Q: The target is a bacterial KOW domain-containing protein: MPLRQTEVNRILGKVDELAESDEEIVIPFIVGEAVKVMDGPFNGFSGTIEEVNEEKKKLKVMVKIFGRRTPLDLSFMQVEKEQ

The starting nanobody, numbered sequentially along its chain, is: EVQLVESGGGVVQPGGSLRLSCAASGFTFSDYWLYWYRQAAGIERELIASINSDGDALYVDSVKGRFTISRDNSENTMYLQMNSLRAEDTGLYYCAKDGDDDDPGTFVTDPDDLVWGQGTLVTVSS

Here is the predicted structure of the unmutated complex.
Amino acid sequence: MPLRQTEVNRILGKVDELAESDEEIVIPFIVGEAVKVMDGPFNGFSGTIEEVNEEKKKLKVMVKIFGRRTPLDLSFMQVEKEQ
Amino acid sequence: EVQLVESGGGVVQPGGSLRLSCAASGFTFSDYWLYWYRQAAGIERELIASINSDGDALYVDSVKGRFTISRDNSENTMYLQMNSLRAEDTGLYYCAKDGDDDDPGTFVTDPDDLVWGQGTLVTVSS
């Protein structure tokens, strides 16, 4: 019975508005999302998340370079979600 | 066991050229991305060039147009041709490969995940 964020807010009510765990809200990365590389030799490249390691805070991001898909091993801090 | 041995460093005047070599053993050389890093005194090692299994090369802006990375898979050797050398190119030059044998096509961005040679010294001085 896992609850989603919207249901958690409704059940807990006022506790969520206290921003108790909040100033560093990190939007989780999900396989399939588009990201932009913000650091390193591929700065400015766009790619798609293929794997997420939440424990180590690392991603495998697939970018296309030289006309082929190339996996990059990146940290969460090296990417930004694309909107 | 993986071994990477750099050679070809030396003293050269500004505007000069050097060719570095990285002799490799202990892994399937042709499968891996390979990297050249350099380290100036008092600074962390910085990536300067890399090359994939097909020979496609990437360069940082500071060396693009001046340095050429290449590989000879039949001799298990990677090269760095350095032209138009400048004083800021002075440093210890290292070759590296991914330390993880399970995914040789992955580009490794974390230096802590690499296996390193001992380095070869390049000094650009008039």
């Amino acid at each position: 019975m896992p609850l989603r964020q919207t249901e958690v807010n409704r059940i807990l009510g006022k506790v969520d508005e206290l921003a108790e765990s909040d100033e560093e809200i990190v939007i989780p990365f999900i396989v399939g999302e588009a990201v932009k590389v913000m650091d390193g030799p591929f700065n400015g490249f766009s790619g798609t998340i293929e794997e997420v390691n939440e424990e180590k805070k690392k991603l495998k991001v697939m970018v296309k370079i030289f006309g082929r898909r190339t996996p990059l091993d990146l940290s969460f801090m090296q990417v930004e979600k694309e909107q | 066991e993986v071994q990477l041995v750099e050679s070809g460093g030396g003293v050269v005047q500004p505007g000069g050229s050097l060719r570095l070599s990285c002799a490799a053993s202990g892994f399937t050389f042709s499968d891996y991305w390979l990297y050249w890093y350099r380290q100036a005194a008092g600074i962390e090692r910085e990536l300067i060039a890399s090359i994939n299994s097909d020979g496609d090369a990437l360069y940082v802006d500071s060396v693009k147009g001046r340095f050429t990375i290449s590989r000879d898979n039949s001799e298990n050797t990677m090269y760095l041709q350095m032209n138009s050398l400048r004083a800021e190119d002075t440093g210890l030059y290292y070759c590296a490969k991914d330390g993880d044998d399970d995914d040789p096509g992955t580009f490794v961005t974390d230096p802590d995940d690499l296996v390193w040679g001992q380095g070869t010294l390049v000094t650009v001085s008039s």

A: All structures and binding outcomes here are predictions, with no experimental measurement behind them.

Q: What does Trp33Ile, in the binder's CDR1, do?

A: Computed binding goes down, so the starting sequence remains the working design. Trp33 rests against target Thr70, and with isoleucine there is no reliable model of the complex. The smaller side chain may give up that contact without gaining another.

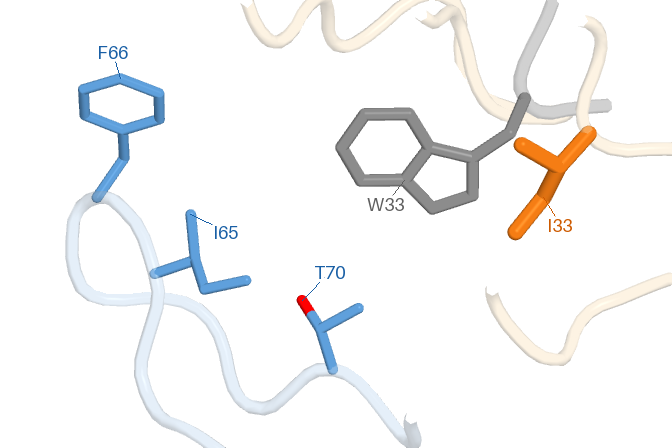
Trp33Ile is shown with the old side chain in gray, the new in orange, and target Ile65, Phe66 and Thr70 in blue. Throughout, dashed lines are the polar contacts of just the one model drawn; the text goes by what most predictions agree on, which may be fewer bonds.

Q: And Asp54Glu, in CDR2?

A: It ranks about the same and is not kept. Asp54 forms a salt bridge with target Arg68. Glutamate retains the charge on a longer side chain, but the model is too uncertain to say whether the bridge survives.

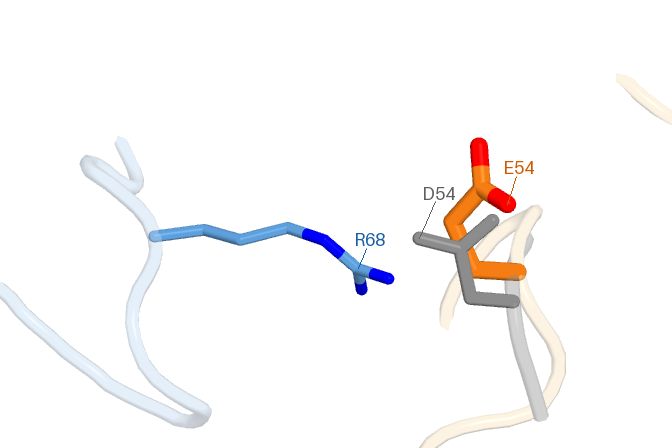
Asp54Glu is shown with target Arg68.

Q: How does Ala57Thr, in the same loop, fare?

A: The calculation disfavors it. Ala57 only grazes target Phe66, and the mutant cannot be placed reliably. A branched side chain may fit poorly here, though so faint a contact explains little.

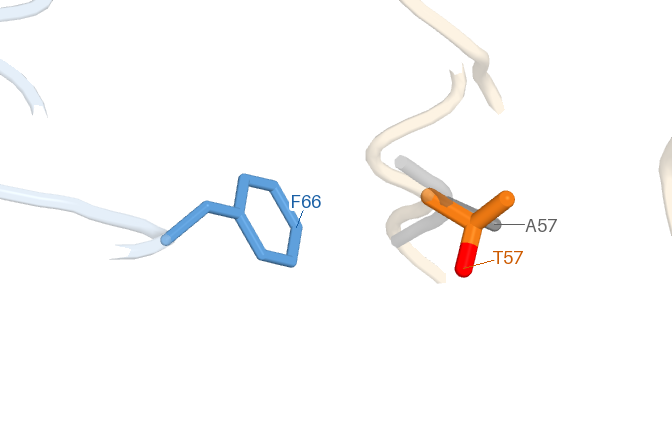
Ala57Thr is overlaid on the earlier design's pose beside target Phe66.

Q: What about Asp103Ser, in CDR3?

A: It is predicted to be harmless, but brings no gain, so Asp103 stays. A salt bridge to target Lys60 becomes a hydrogen bond to the same residue, suggesting that a neutral polar partner is enough.

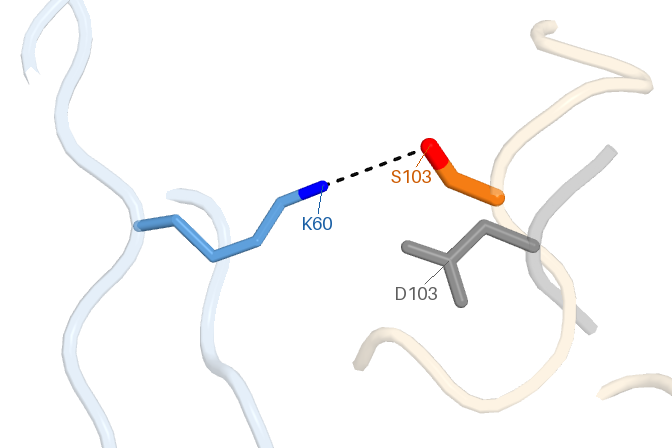
Asp103Ser is shown with target Lys60.

Q: What happens with Thr109Pro, further along CDR3?

A: That design ranks lower. Thr109 hydrogen-bonds to the backbone of target Asp73 and lies against target Leu74. The mutant's contacts are uncertain, but proline lacks a hydroxyl and restricts the backbone, either of which could unsettle the loop.

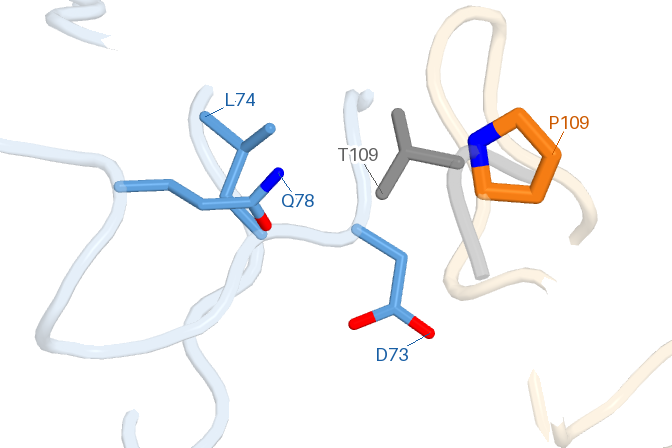
Thr109Pro is shown with target Asp73, Leu74 and Gln78.

Q: Suppose Trp33Leu in CDR1 is combined with Ser53Asp in CDR2?

A: The predicted gain is large, and this becomes the working design. Leu33 contacts target Phe66, whereas tryptophan lay on Thr70. Asp53 makes a salt bridge with target Arg68, which serine hardly reached.

Binder Ser50 and Asn52 also settle against target Phe66, while binder Phe107 gains target Ile65 and loses Pro41. Added charge pairing and a closer fit around the Phe66 ring could both contribute; this design alone cannot separate the mutations.

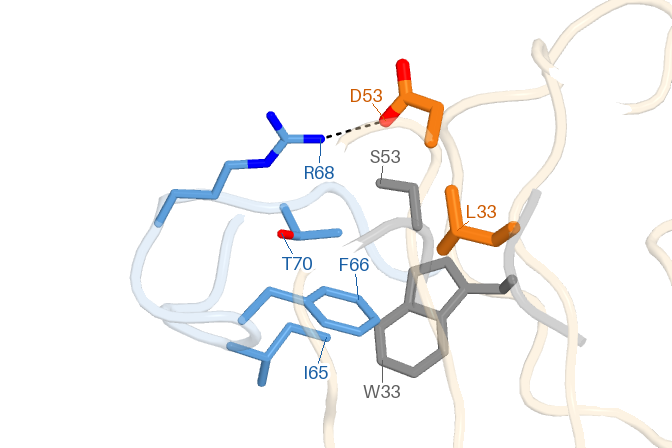
Trp33Leu and Ser53Asp are shown with target Ile65, Phe66, Arg68 and Thr70.

Q: What if Asp53Ser restores the serine while Leu33 stays?

A: Computed binding drops sharply, so Asp53 is retained. Serine cannot make the salt bridge to target Arg68, and no dependable binding arrangement emerges. Leu33 alone does not sustain the gain, which appears to need the negative charge in this setting.

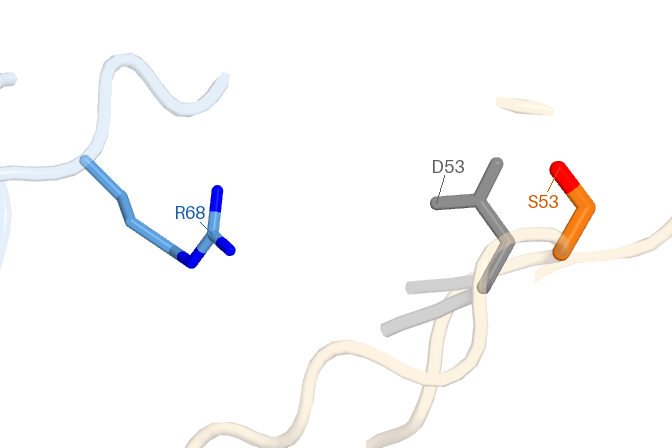
Asp53Ser is shown with target Arg68.

Q: How do Ile51Phe and Leu58Asp, both in CDR2, do together?

A: They are strongly disfavored by the calculation, which finds no convincing pose. In the working design, Ile51 just brushes target Phe66, while Leu58 covers target Phe42, Ile65 and Phe66. Burying a charge against that hydrophobic patch is probably costly, but the added bulk at 51 could also be responsible.

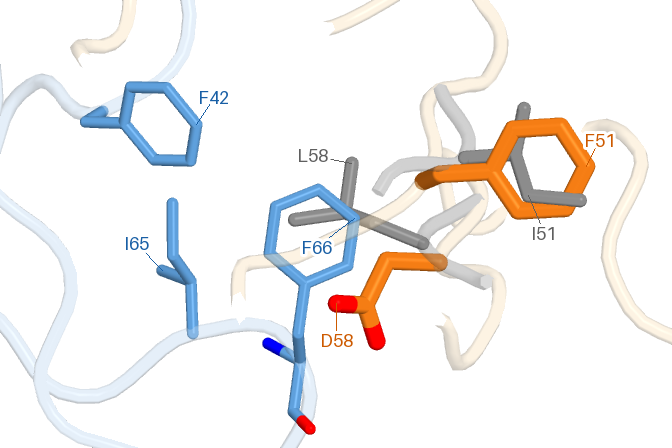
Ile51Phe and Leu58Asp are overlaid on the earlier design's pose with target Phe42, Ile65 and Phe66.

Q: What is the effect of Phe107Ile, in CDR3?

A: It brings a large predicted loss. Phe107 nestles among target Phe42, Ile65, Phe66 and Leu72, and its backbone hydrogen-bonds to that of target Pro71 and Asp73. The mutant has no trustworthy placement. Isoleucine is also hydrophobic, but may not fill the site as the flat ring does.

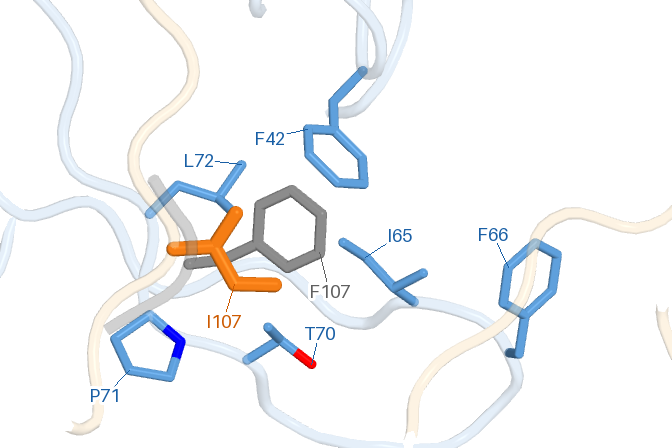
Phe107Ile is shown with target Phe42, Ile65, Phe66, Thr70, Pro71 and Leu72.

Q: And Leu58Phe, in CDR2?

A: Computed binding goes up, and Phe58 joins the working design. It touches the same target residues as leucine: Phe42, Ile65 and Phe66. The benefit plausibly comes from a broader aromatic surface fitting a patch that is itself rich in rings.

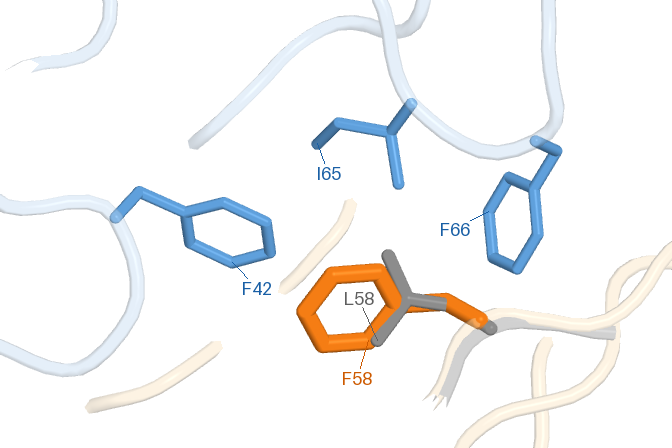
Leu58Phe is shown with target Phe42, Ile65 and Phe66.

Q: With Phe58 present, what does Asp53Ser do?

A: This time the ranking is essentially unchanged, and the working design keeps Asp53. Here the aspartate only skims target Arg68, and serine makes no persistent target contact. Better packing at binder position 58 may have reduced the dependence on this charge.

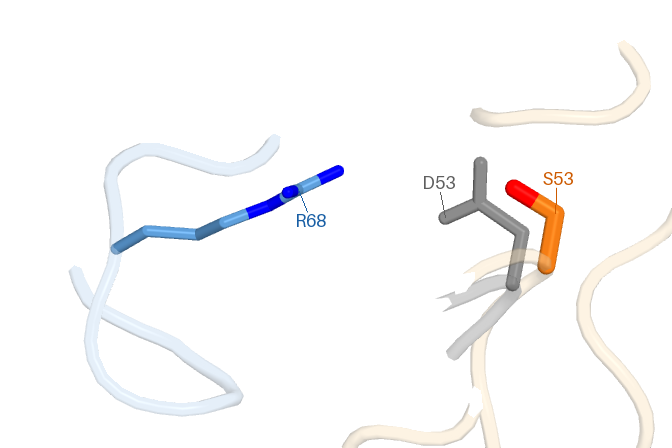
Asp53Ser is shown beside target Arg68.

Q: How about Leu33Ile, in CDR1?

A: It is predicted to be helpful and is carried forward. Both side chains lie against target Phe66, so the contacts do not explain the difference, though isoleucine's branching may fit more snugly. Isoleucine was disfavored here in the starting sequence, which suggests that its value depends on Asp53, Phe58 or both.

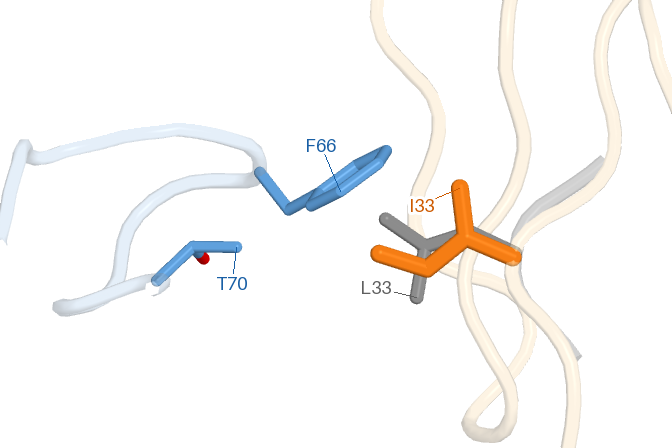
Leu33Ile is shown with target Phe66 and Thr70.

Q: How does Phe107Ile fare in this working design?

A: It ranks lower, so Phe107 stays. Isoleucine preserves the backbone hydrogen bonds and the contacts with target Phe42, Ile65, Phe66 and Leu72, and adds Thr70. Binder Leu47 also picks up target Phe42, and binder Thr106 reaches target Leu72. Touching more residues need not mean fitting better: the ring probably still suits the site, although the penalty is milder than before.

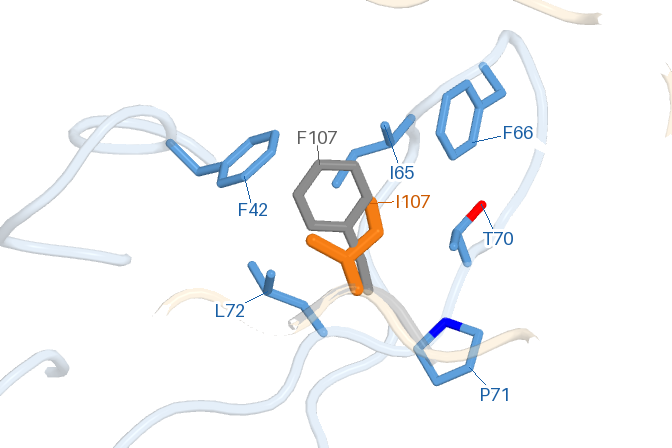
Phe107Ile is shown among target Phe42, Ile65, Phe66, Thr70, Pro71 and Leu72.

Q: What comes of Asn52His, in CDR2?

A: Computed binding falls steeply. Asn52 sits against target Phe66, and the histidine design yields no credible complex. The larger, rigid imidazole may crowd the binder residues gathered around that ring.

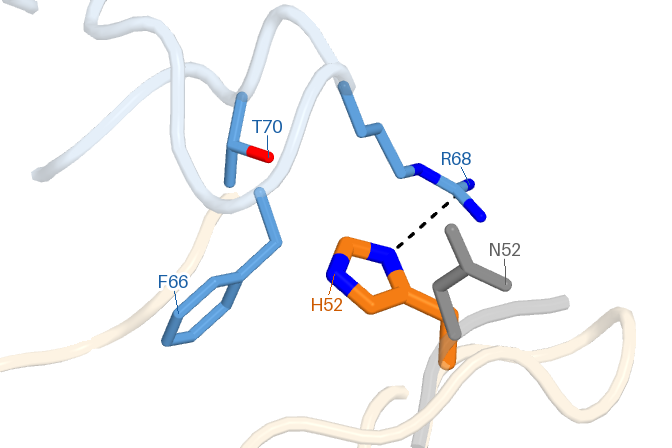
Asn52His is shown with target Phe66, Arg68 and Thr70.

Q: What about Ser50Arg in CDR2 together with Gly105Tyr in CDR3?

A: The pair is predicted to be very harmful. Ser50 contacts target Phe66, and Gly105 lightly touches target Thr70 and Pro71; where their replacements would sit is unresolved. Arginine brings bulk and charge to a hydrophobic patch, while tyrosine adds bulk and removes glycine's flexibility. Either could account for the loss.

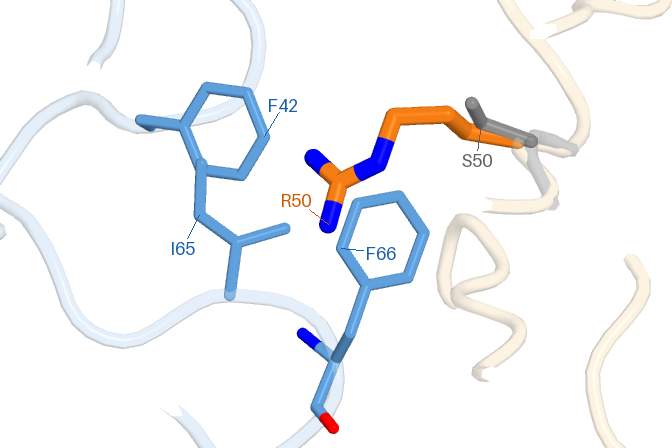
Ser50Arg is overlaid on the earlier design's pose with target Phe42, Ile65 and Phe66.

Q: And Ala57Val in CDR2 with Asp110Lys in CDR3?

A: This design ranks far lower and is set aside. Asp110 forms a salt bridge with target Lys58, so lysine would be expected to turn attraction into repulsion. Valine puts a branched side chain at the fringe of target Phe66, as the disfavored threonine did. With both changed and no reliable structure, neither can be singled out.

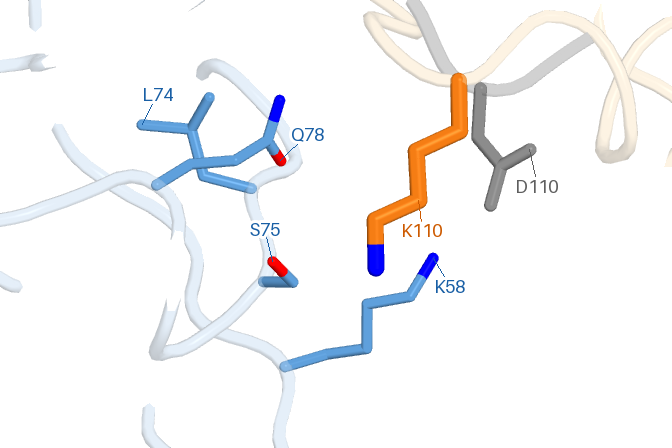
Asp110Lys is overlaid on the earlier design's pose with target Lys58, Leu74, Ser75 and Gln78.

Q: Which design ranks highest overall?

A: The one carrying Trp33Ile, Ser53Asp and Leu58Phe, which ranks far above the start and has a confidently predicted interface: EVQLVESGGGVVQPGGSLRLSCAASGFTFSDYILYWYRQAAGIERELIASINDDGDAFYVDSVKGRFTISRDNSENTMYLQMNSLRAEDTGLYYCAKDGDDDDPGTFVTDPDDLVWGQGTLVTVSS

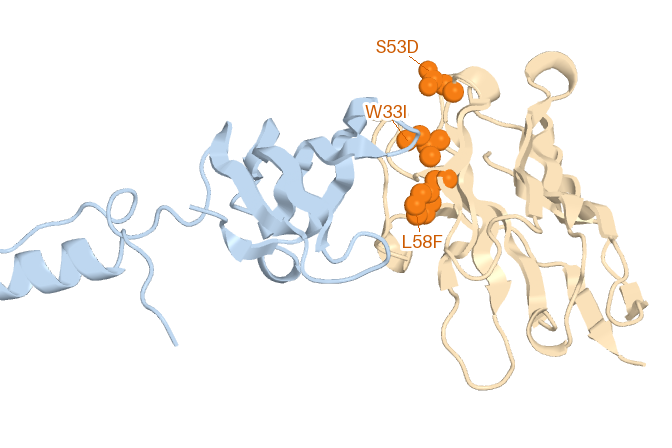
The final complex is shown with the target in pale blue, the binder in pale orange and the side chains that differ from the start as orange spheres.

Q: What does this target want from a binder?

A: The predictions favor close hydrophobic packing on target Phe42, Ile65, Phe66 and Leu72. Phenylalanine is preferred at binder positions 58 and 107, with the backbone of 107 bonded to target Pro71 and Asp73. Alongside Asp53 and Phe58, isoleucine is favored at binder position 33, where it joins the compact Ser50 and Asn52 around target Phe66.

Around that core, the models pair acidic binder residues with basic target ones: Asp53 and Asp54 with Arg68, Asp103 with Lys60, and Asp110 and Asp113 with Lys58. There is some latitude, since the binder tolerates glutamate at 54, serine at 103 and, once Phe58 is present, serine at 53.

The calculations argue against histidine at binder position 52, threonine at 57, isoleucine at 107 and proline at 109. More tentatively, because the evidence comes from paired mutations, they discourage charge at 50 or 58, added bulk at 51 or 105, and a positive residue at 110.